# Interface replacements in an antibody Fv against a Dyadobacter LTXXQ motif family protein

The surface covered by this antibody Fv is a helical, highly charged face of an LTXXQ motif family protein from Dyadobacter, with tyrosines set among acidic and basic side chains. All structures and binding effects are computed, not measured, and may be mistaken.

Target sequence, possibly a single domain: MRFFAIAIFAFFVGMHQAQAQNFKAELKKLDSEIKAAYKNKKLTELEYSKLQREQDVILAAIEKAQADDIVTPDEKNKIHSKIVRSKKRLAKYKTNREVY

Starting Fv: VH: QVQLLQSGAELVRPGASVTLSCKASGYTLTSRQIHWVKQTPVRGLDWIGAFFLNVDSSASNQKVKGRAILTADKSSSTAYMELRSLTSEDSAVYYCTRGRGPIGLDVWGTGTTVTVSS VL: DVLMTQTPLSLPVSLGGQASISCRSSQSLVDEDGDSDLEWYLQKPGQSPKLLIYKASNRASGVPDRFSGSGSGTDFTLKISRVETEDLGVYYCFQKEHFPMTFGGGTKLEIK

A model of the two together, with the target as the first chain:
């Protein structure tokens, strides 16, 4: 019974760590899209600066959740929402035709 | 701890150029943005511009556009600002500072005094 | 450019007293998340500026809780309770919502 409880706990910890790595990979992909959009002149300098700051916010949220060993459903939902919002901002900035 | 070590004081003539350096110490320069800020007794702090390290590009205040060239060398962890066509109004202390996420400008260099003699 | 107006320009206070510094912006500093992108910095004599407050009301790491920021949109206040000698210097507000980024003119905190 003691070994069974330890194995269940270790399994849940491993699942939460894998989710944190998935978020980091998703964030890295978004960062590459932001850099490409800027280099292709689809973003103003202000828009790029704001998206970079959001990248740091999301990374900090992921790292905070990872430090607790267990990523709660609430933490997952907040991190996911921040990434989705940042993707929407990138899409909006790429098409808003602000003057460069 | 990350420190930003700035170059020493500069005495220059009007019309000349100066290049200021800002070296990250302790670790490799990892900030996404390095900012430059001017300080005078009359105006206080003025934002000059930022260099975006991950795309090797910059933006600057329109007041200094064309005269301020912001660059960085990642291999030496050093950011640079070249200021051209100097006048006495460019006499100031110049800071470099790290821009990081929601926290703002959380690490500041020690400042470089530039004196433009008439 | 967004004009940042600080009052007062000079603020004499007694040790242990309270100080209140105002910053007003010519444009809203509310970002797309509904937060105000306003920061407060202290420059002590002979030192570089140091970050105190970000997003109007959040204390930076290591900043004592006697520092508090409030306000949103265009009107902001920094309050310092139980003023100590280490609090002396010039306080600047700073906005990052608009380019160019701009500072206020500064408020010098002095002991009476």
């Amino acid at each position: 019974m003691r070994f069974f409880a330890i194995a269940i706990f270790a399994f849940f910890v491993g699942m939460h760590q894998a989710q944190a790595q998935n978020f980091k990979a998703e964030l890295k992909k978004l960062d590459s899209e932001i850099k490409a959009a800027y280099k292709n002149k689809k973003l103003t300098e202000l828009e790029y600066s704001k998206l970079q700051r959001e990248q740091d916010v999301i990374l900090a949220a992921i790292e905070k959740a990872q430090a607790d060993d267990i990523v709660t459903p609430d933490e997952k939902n907040k991190i996911h929402s921040k990434i989705v919002r940042s993707k929407k901002r990138l899409a909006k900035y790429k098409t808003n035709r602000e003057v460069y | 701890q990350v420190q930003l070590l700035q170059s020493g004081a500069e005495l220059v003539r009007p019309g000349a150029s100066v290049t200021l350096s800002c070296k990250a110490s302790g670790y490799t320069l990892t900030s996404r943005q390095i900012h430059w800020v001017k300080q005078t007794p009359v105006r206080g702090l003025d934002w000059i511009g930022a260099f975006f390290l991950n795309v090797d590009s910059s933006a600057s205040n329109q007041k200094v556009k064309g005269r301020a060239i912001l660059t960085a060398d990642k291999s030496s962890s050093t950011a640079y600002m070249e200021l051209r066509s100097l006048t006495s109004e460019d006499s100031a202390v110049y800071y470099c500072t790290r821009g990081r996420g929601p926290i703002g400008l959380d690490v500041w260099g020690t400042g470089t005094t530039v004196t433009v003699s008439s | 450019d967004v004009l940042m107006t600080q009052t007062p320009l000079s603020l004499p206070v007694s040790l242990g007293g309270q100080a209140s510094i105002s910053c007003r912006s010519s444009q809203s500093l509310v970002d797309e998340d509904g937060d105000s992108d306003l920061e407060w910095y202290l420059q002590k004599p002979g030192q570089s500026p140091k970050l105190l407050i970000y997003k109007a009301s959040n204390r930076a790491s290591g900043v004592p809780d006697r520092f508090s920021g409030s306000g949103s949109g265009t009107d902001f206040t920094l309050k310092i309770s139980r003023v100590e000698t280490e609090d002396l210097g010039v306080y600047y507000c700073f906005q990052k919502e608009h380019f160019p980024m701009t500072f206020g003119g500064g408020t010098k905190l002095e002991i009476k």

Numbering runs sequentially along each chain. Each candidate is compared with the parent sequence, the best design so far.

## Heavy-chain F52I

Heavy-chain F52, in CDR-H2, packs against target E45, Y48 and S49. All told, the F52I variant is predicted to bind much more weakly. No reliable pose emerges, suggesting that a branched aliphatic group cannot replace the broad ring.

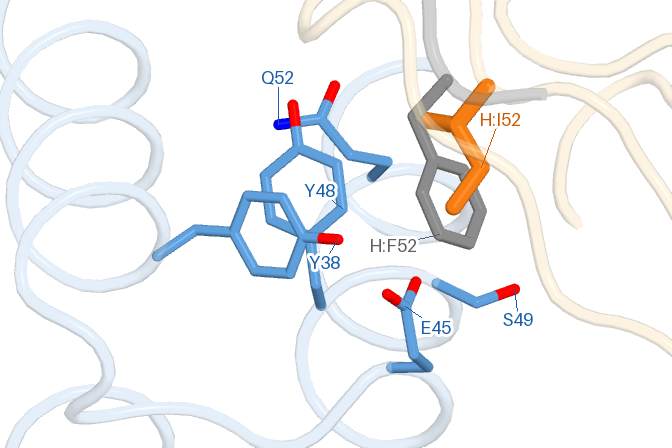
Heavy-chain F52I near target E45, Y48 and S49, with the old side chain gray, the new one orange and target residues blue. These views use one predicted model apiece and draw its polar contacts as dashes; only those that persist from model to model count as bonds in the text.

## Heavy-chain V55I with light-chain E32P and D33R

Heavy-chain V55 rests against target K35, Y38, K39 and Y48. In CDR-L1, light-chain E32 and D33 both pair with target R89, and D33 also with R85. These replacements severely compromise predicted affinity. Placement is uncertain; losing both acids beside the arginines may contribute, though no change is isolated.

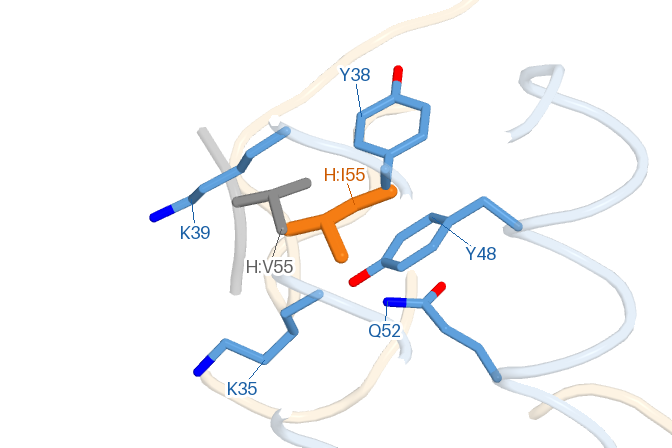
Heavy-chain V55I, overlaid on the parent pose, with target K35, Y38, K39 and Y48.

## Heavy-chain R32Y

Heavy-chain R32, in CDR-H1, forms salt bridges with target D31 and D56 and packs on Q52. In the presence of R32Y, modelled binding appears greatly diminished. The complex is poorly defined, probably because neutral tyrosine cannot balance the aspartates.

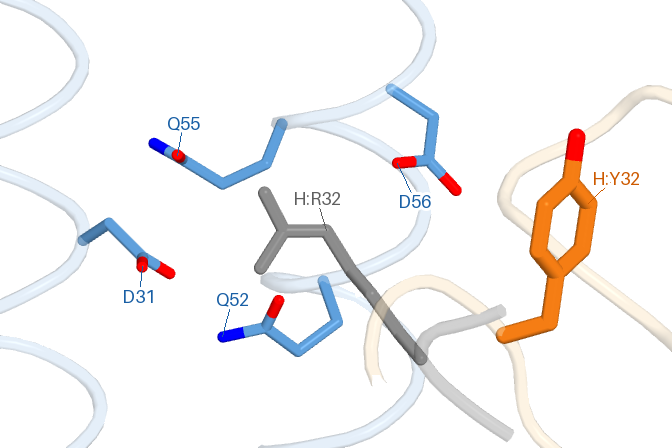
Heavy-chain R32Y with target D31, Q52 and D56.

## Heavy-chain V55A with light-chain D33L and F99L

Heavy-chain V55 lies against target Y38 and Y48, light-chain D33 pairs with R85 and R89, and light-chain F99 covers E45 and L46. Engineered into the parent sequence, the replacements markedly loosen predicted binding. No dependable arrangement results, and reduced packing cannot be separated from lost charge as the cause.

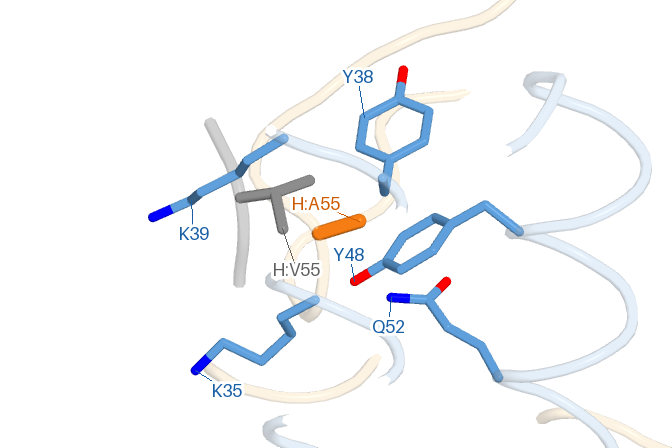
Heavy-chain V55A, overlaid on the parent pose, with target Y38 and Y48.

## Heavy-chain V55Y

Here heavy-chain V55 changes alone, amid the target's K35, Y38, K39 and Y48. Should V55Y be adopted, the target is expected to be held far more weakly. The pose is unresolved, and tyrosine is plausibly too bulky for this niche.

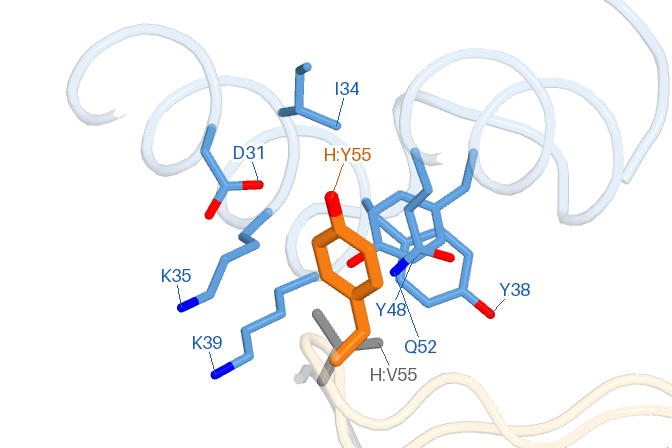
Heavy-chain V55Y, overlaid on the parent pose, with target K35, Y38, K39 and Y48.

## Heavy-chain V55I and P102D with light-chain E32L

Heavy-chain V55 occupies the same niche, and P102 in CDR-H3 packs on target V57. Light-chain E32 pairs with target R89 and hydrogen-bonds to Y93. Overall, this candidate is computed to bind much more weakly. It docks unreliably, perhaps because a charge replaces a nonpolar contact while leucine forfeits polar ones.

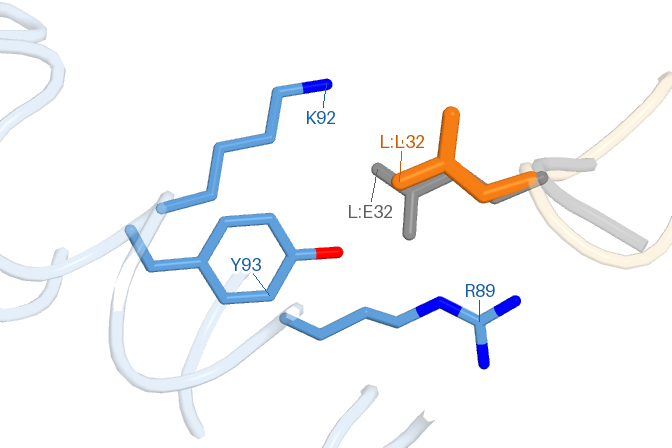
Light-chain E32L, overlaid on the parent pose, with target R89 and Y93.

## Heavy-chain R32Q, Q33H and G101Q

Heavy-chain R32 bridges target D31 and D56, Q33 hydrogen-bonds to S49 and Q52, and the G101 backbone bonds to D56. The replacements sharply reduce predicted affinity. No convincing complex forms in the model, possibly because this polar network is disturbed in several places.

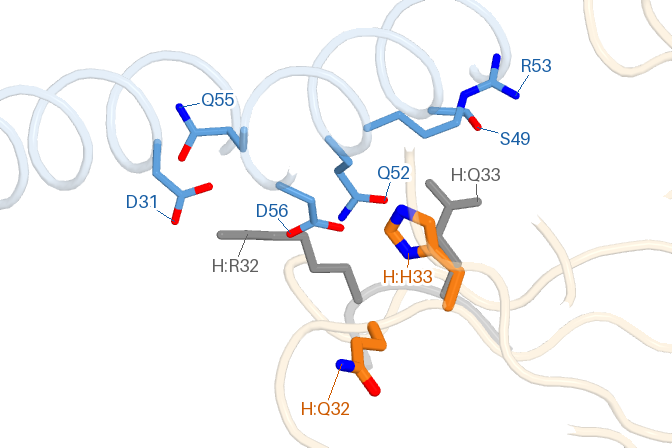
Heavy-chain Q33H and R32Q, overlaid on the parent pose, with target D31, S49, Q52 and D56.

## Light-chain E32D, D37L and K96Y

Light-chain E32 reaches target R89 and Y93, and D37 pairs with R53. Light-chain K96 packs on R53 and bonds to it through the backbone, despite their like charges. With these replacements, predicted binding appears diminished. The geometry is uncertain; shortening one acid or removing the other could be responsible.

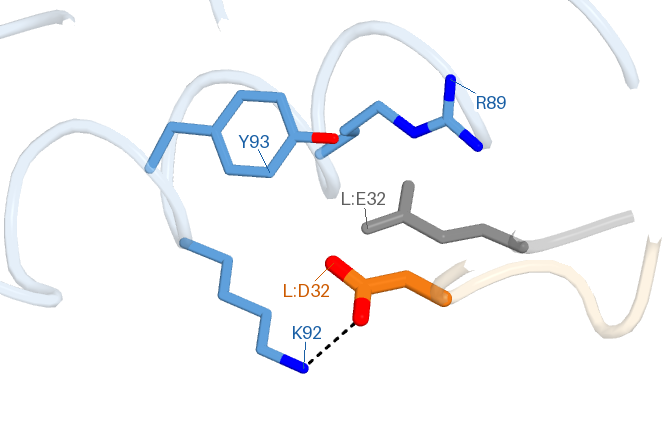
Light-chain E32D with target R89, K92 and Y93.

## Heavy-chain Q33S and S57N with light-chain F99L

Heavy-chain Q33 hydrogen-bonds to target S49 and Q52, heavy-chain S57 bonds to and packs on Y38, and light-chain F99 covers E45 and L46. Introduced together, the replacements greatly loosen modelled binding. No trustworthy pose remains. Serine and leucine may fall short of the original partners, but individual effects are unknown.

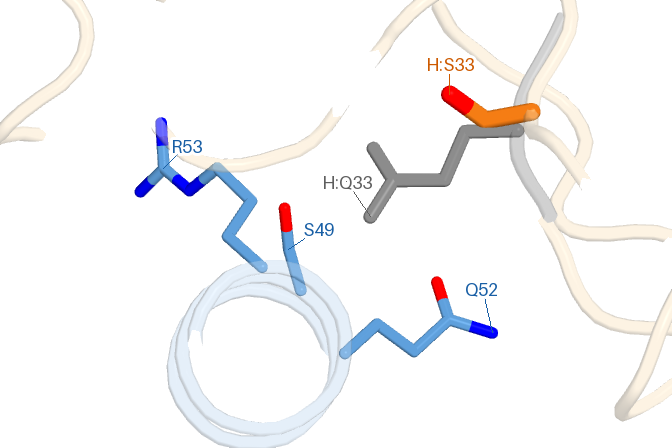
Heavy-chain Q33S, overlaid on the parent pose, with target S49 and Q52.

## Heavy-chain S57G

Heavy-chain S57, with its hydrogen bond and packing against target Y38, now changes alone. Should S57G be adopted, the target is predicted to be held far more tightly. Glycine only grazes Y38, and heavy-chain Q33 loses its bond to target Q52, so contacts do not explain the gain. Added backbone freedom may help CDR-H2 settle. S57G enters the parent sequence.

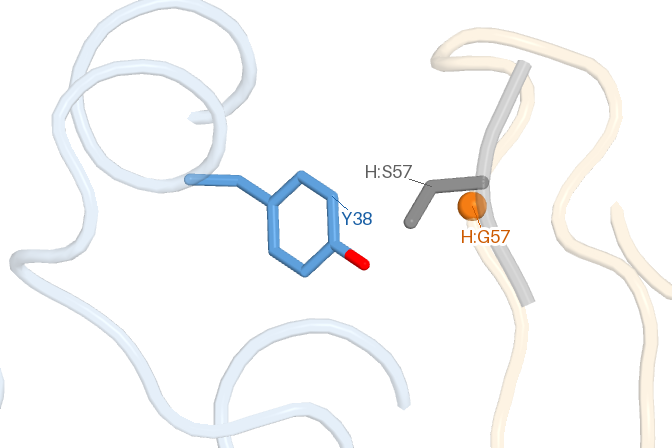
Heavy-chain S57G with target Y38.

## Heavy-chain N54D

In the current parent sequence, heavy-chain N54 only brushes target K35, Y48 and Q52. All told, the N54D variant is predicted to bind more strongly. Aspartate packs on K35 and forms a salt bridge with it, apparently outweighing repulsion from target D31. Heavy-chain Q33 also regains its Q52 bond and packs on S49. N54D is carried forward.

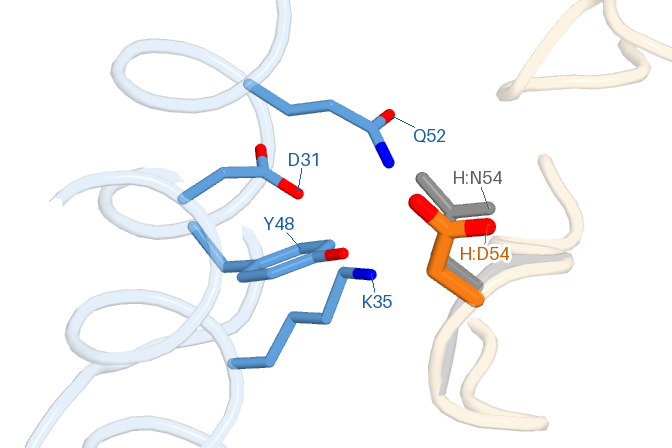
Heavy-chain N54D with target D31, K35, Y48 and Q52.

## Heavy-chain G101T

Heavy-chain G101 now makes only glancing contact with target R53 and D56. The G101T replacement badly compromises predicted affinity. Threonine does pack on R53, so the cost may lie in a loop shape that needs glycine.

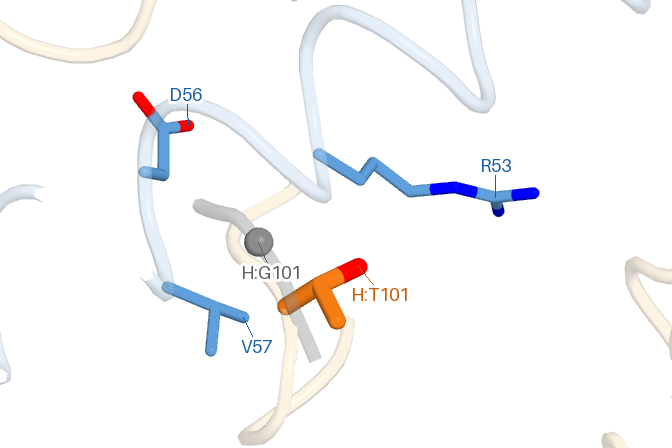
Heavy-chain G101T with target R53, D56 and V57.

## Heavy-chain G104A

Heavy-chain G104, in CDR-H3, has no persistent target contact. In the presence of G104A, computed binding appears strongly diminished. Alanine makes no lasting contact either, while heavy-chain Q33 stops packing on target S49, suggesting an indirect effect.

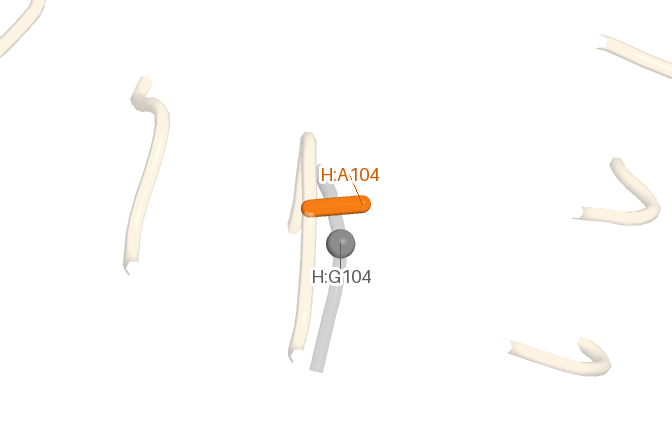
Heavy-chain G104A, with no target residue close enough to be drawn.

## Heavy-chain T30R and G104A with light-chain K96Y

Neither heavy-chain T30 nor G104 touches the target consistently, while light-chain K96 bonds through its backbone to the like-charged target R53. Engineered into the parent sequence, these replacements tighten predicted binding, and all are retained.

Light-chain Y96 packs on R53, although the backbone bond and the light-chain D37 salt bridge to R53 disappear. Heavy-chain R30 skims target D56, and A104 still lacks steady contact. An aromatic ring may suit R53 better than a positive charge. However, K96Y appeared in an earlier unfavorable combination and G104A was unfavorable alone, so no single replacement can be credited.

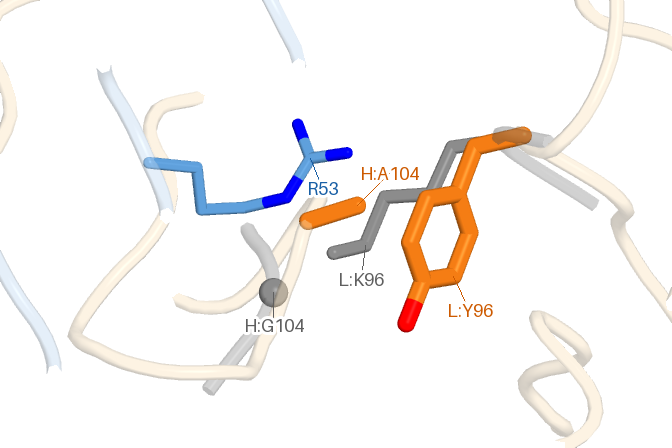
Light-chain K96Y and heavy-chain G104A with target R53.

## Heavy-chain G101R

In this parent sequence, heavy-chain G101 lightly touches target R53 and V57. With G101R adopted, the target is expected to be held much more weakly. Arginine finds no stable partner, though heavy-chain P102 gains packing on target D56. As with threonine, the loop seems to accommodate a side chain poorly.

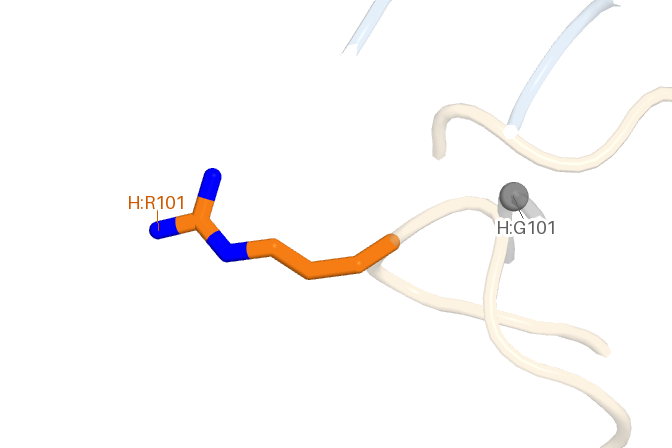
Heavy-chain G101R, with the old binder overlaid on the new pose and no target residue close enough to be drawn.

## Heavy-chain D54N and P102D with light-chain Y96R

Heavy-chain D54 pairs with target K35, heavy-chain P102 packs on V57, and light-chain Y96 lies against R53. Taken together, the replacements are predicted to weaken binding greatly. The pose is indeterminate. A lost salt bridge, a charge beside V57 and renewed repulsion at R53 could each contribute.

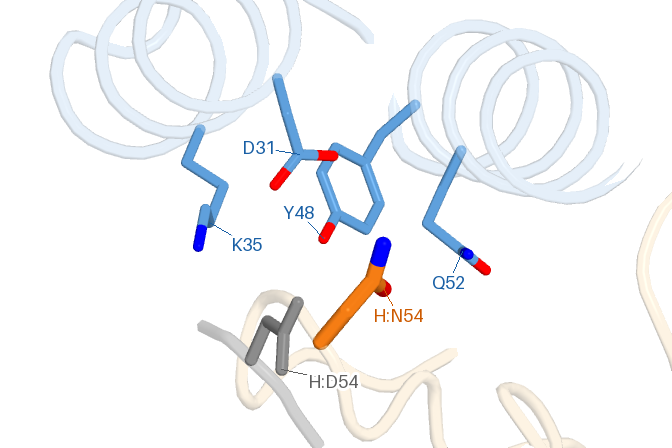
Heavy-chain D54N, overlaid on the parent pose, with target D31 and K35.

## Heavy-chain F52D

Heavy-chain F52 still packs on target E45, Y48 and S49. The F52D replacement severely compromises computed affinity. No clear binding mode emerges. Like isoleucine, aspartate lacks the ring this site appears to need, and it may also repel E45.

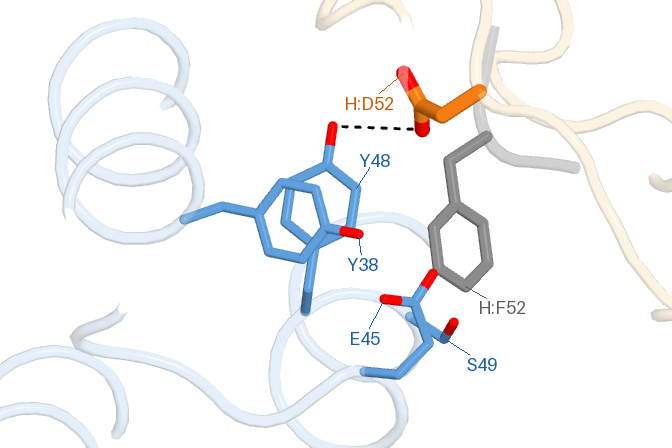
Heavy-chain F52D with target E45, Y48 and S49.

## Light-chain E97M

Light-chain E97, in CDR-L3, holds target K50 through a salt bridge and a backbone hydrogen bond. In the presence of E97M, predicted binding appears essentially unaffected. Methionine keeps only the backbone bond, implying that the charge pair adds little. The parent sequence retains E97.

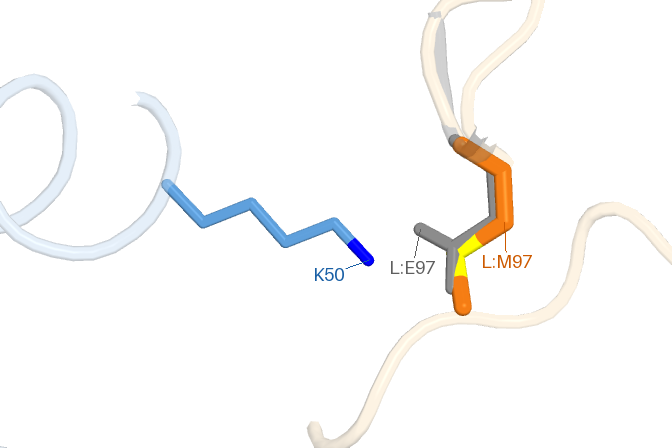
Light-chain E97M with target K50.

## Final design and target preferences

The best design carries heavy-chain T30R, N54D, S57G and G104A with light-chain K96Y. Its interface is confidently modelled, and it is predicted to bind far more strongly than the starting Fv.

Final Fv: VH: QVQLLQSGAELVRPGASVTLSCKASGYTLRSRQIHWVKQTPVRGLDWIGAFFLDVDGSASNQKVKGRAILTADKSSSTAYMELRSLTSEDSAVYYCTRGRGPIALDVWGTGTTVTVSS VL: DVLMTQTPLSLPVSLGGQASISCRSSQSLVDEDGDSDLEWYLQKPGQSPKLLIYKASNRASGVPDRFSGSGSGTDFTLKISRVETEDLGVYYCFQYEHFPMTFGGGTKLEIK

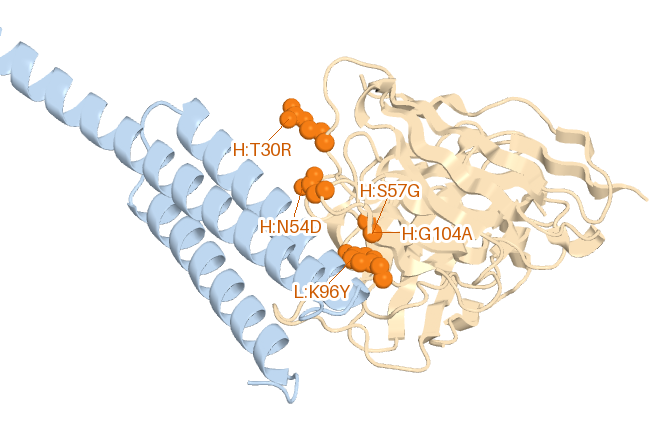
The final complex, with the target pale blue, the binder pale orange and side chains differing from the start as orange spheres.

On the heavy chain, the predictions favor a positive residue at 32 between target D31 and D56, an aromatic ring at 52 against Y48, an acid at 54 beside K35, a compact nonpolar residue at 55, and glycine at 57 and 101.

Other preferences rest on modelled contacts and combined replacements. These are heavy-chain Q33 bonding to target S49 and Q52, heavy-chain P102 against V57, light-chain acids at 32 and 33 facing Y93, R85 and R89, and light-chain aromatics at 96 and 99 against R53 and L46. Light-chain 97 tolerates losing its charge.

The predictions argue against neutralizing heavy-chain R32, removing the ring at heavy-chain 52, adding bulk at heavy-chain 55 or 101, and introducing heavy-chain G104A on its own.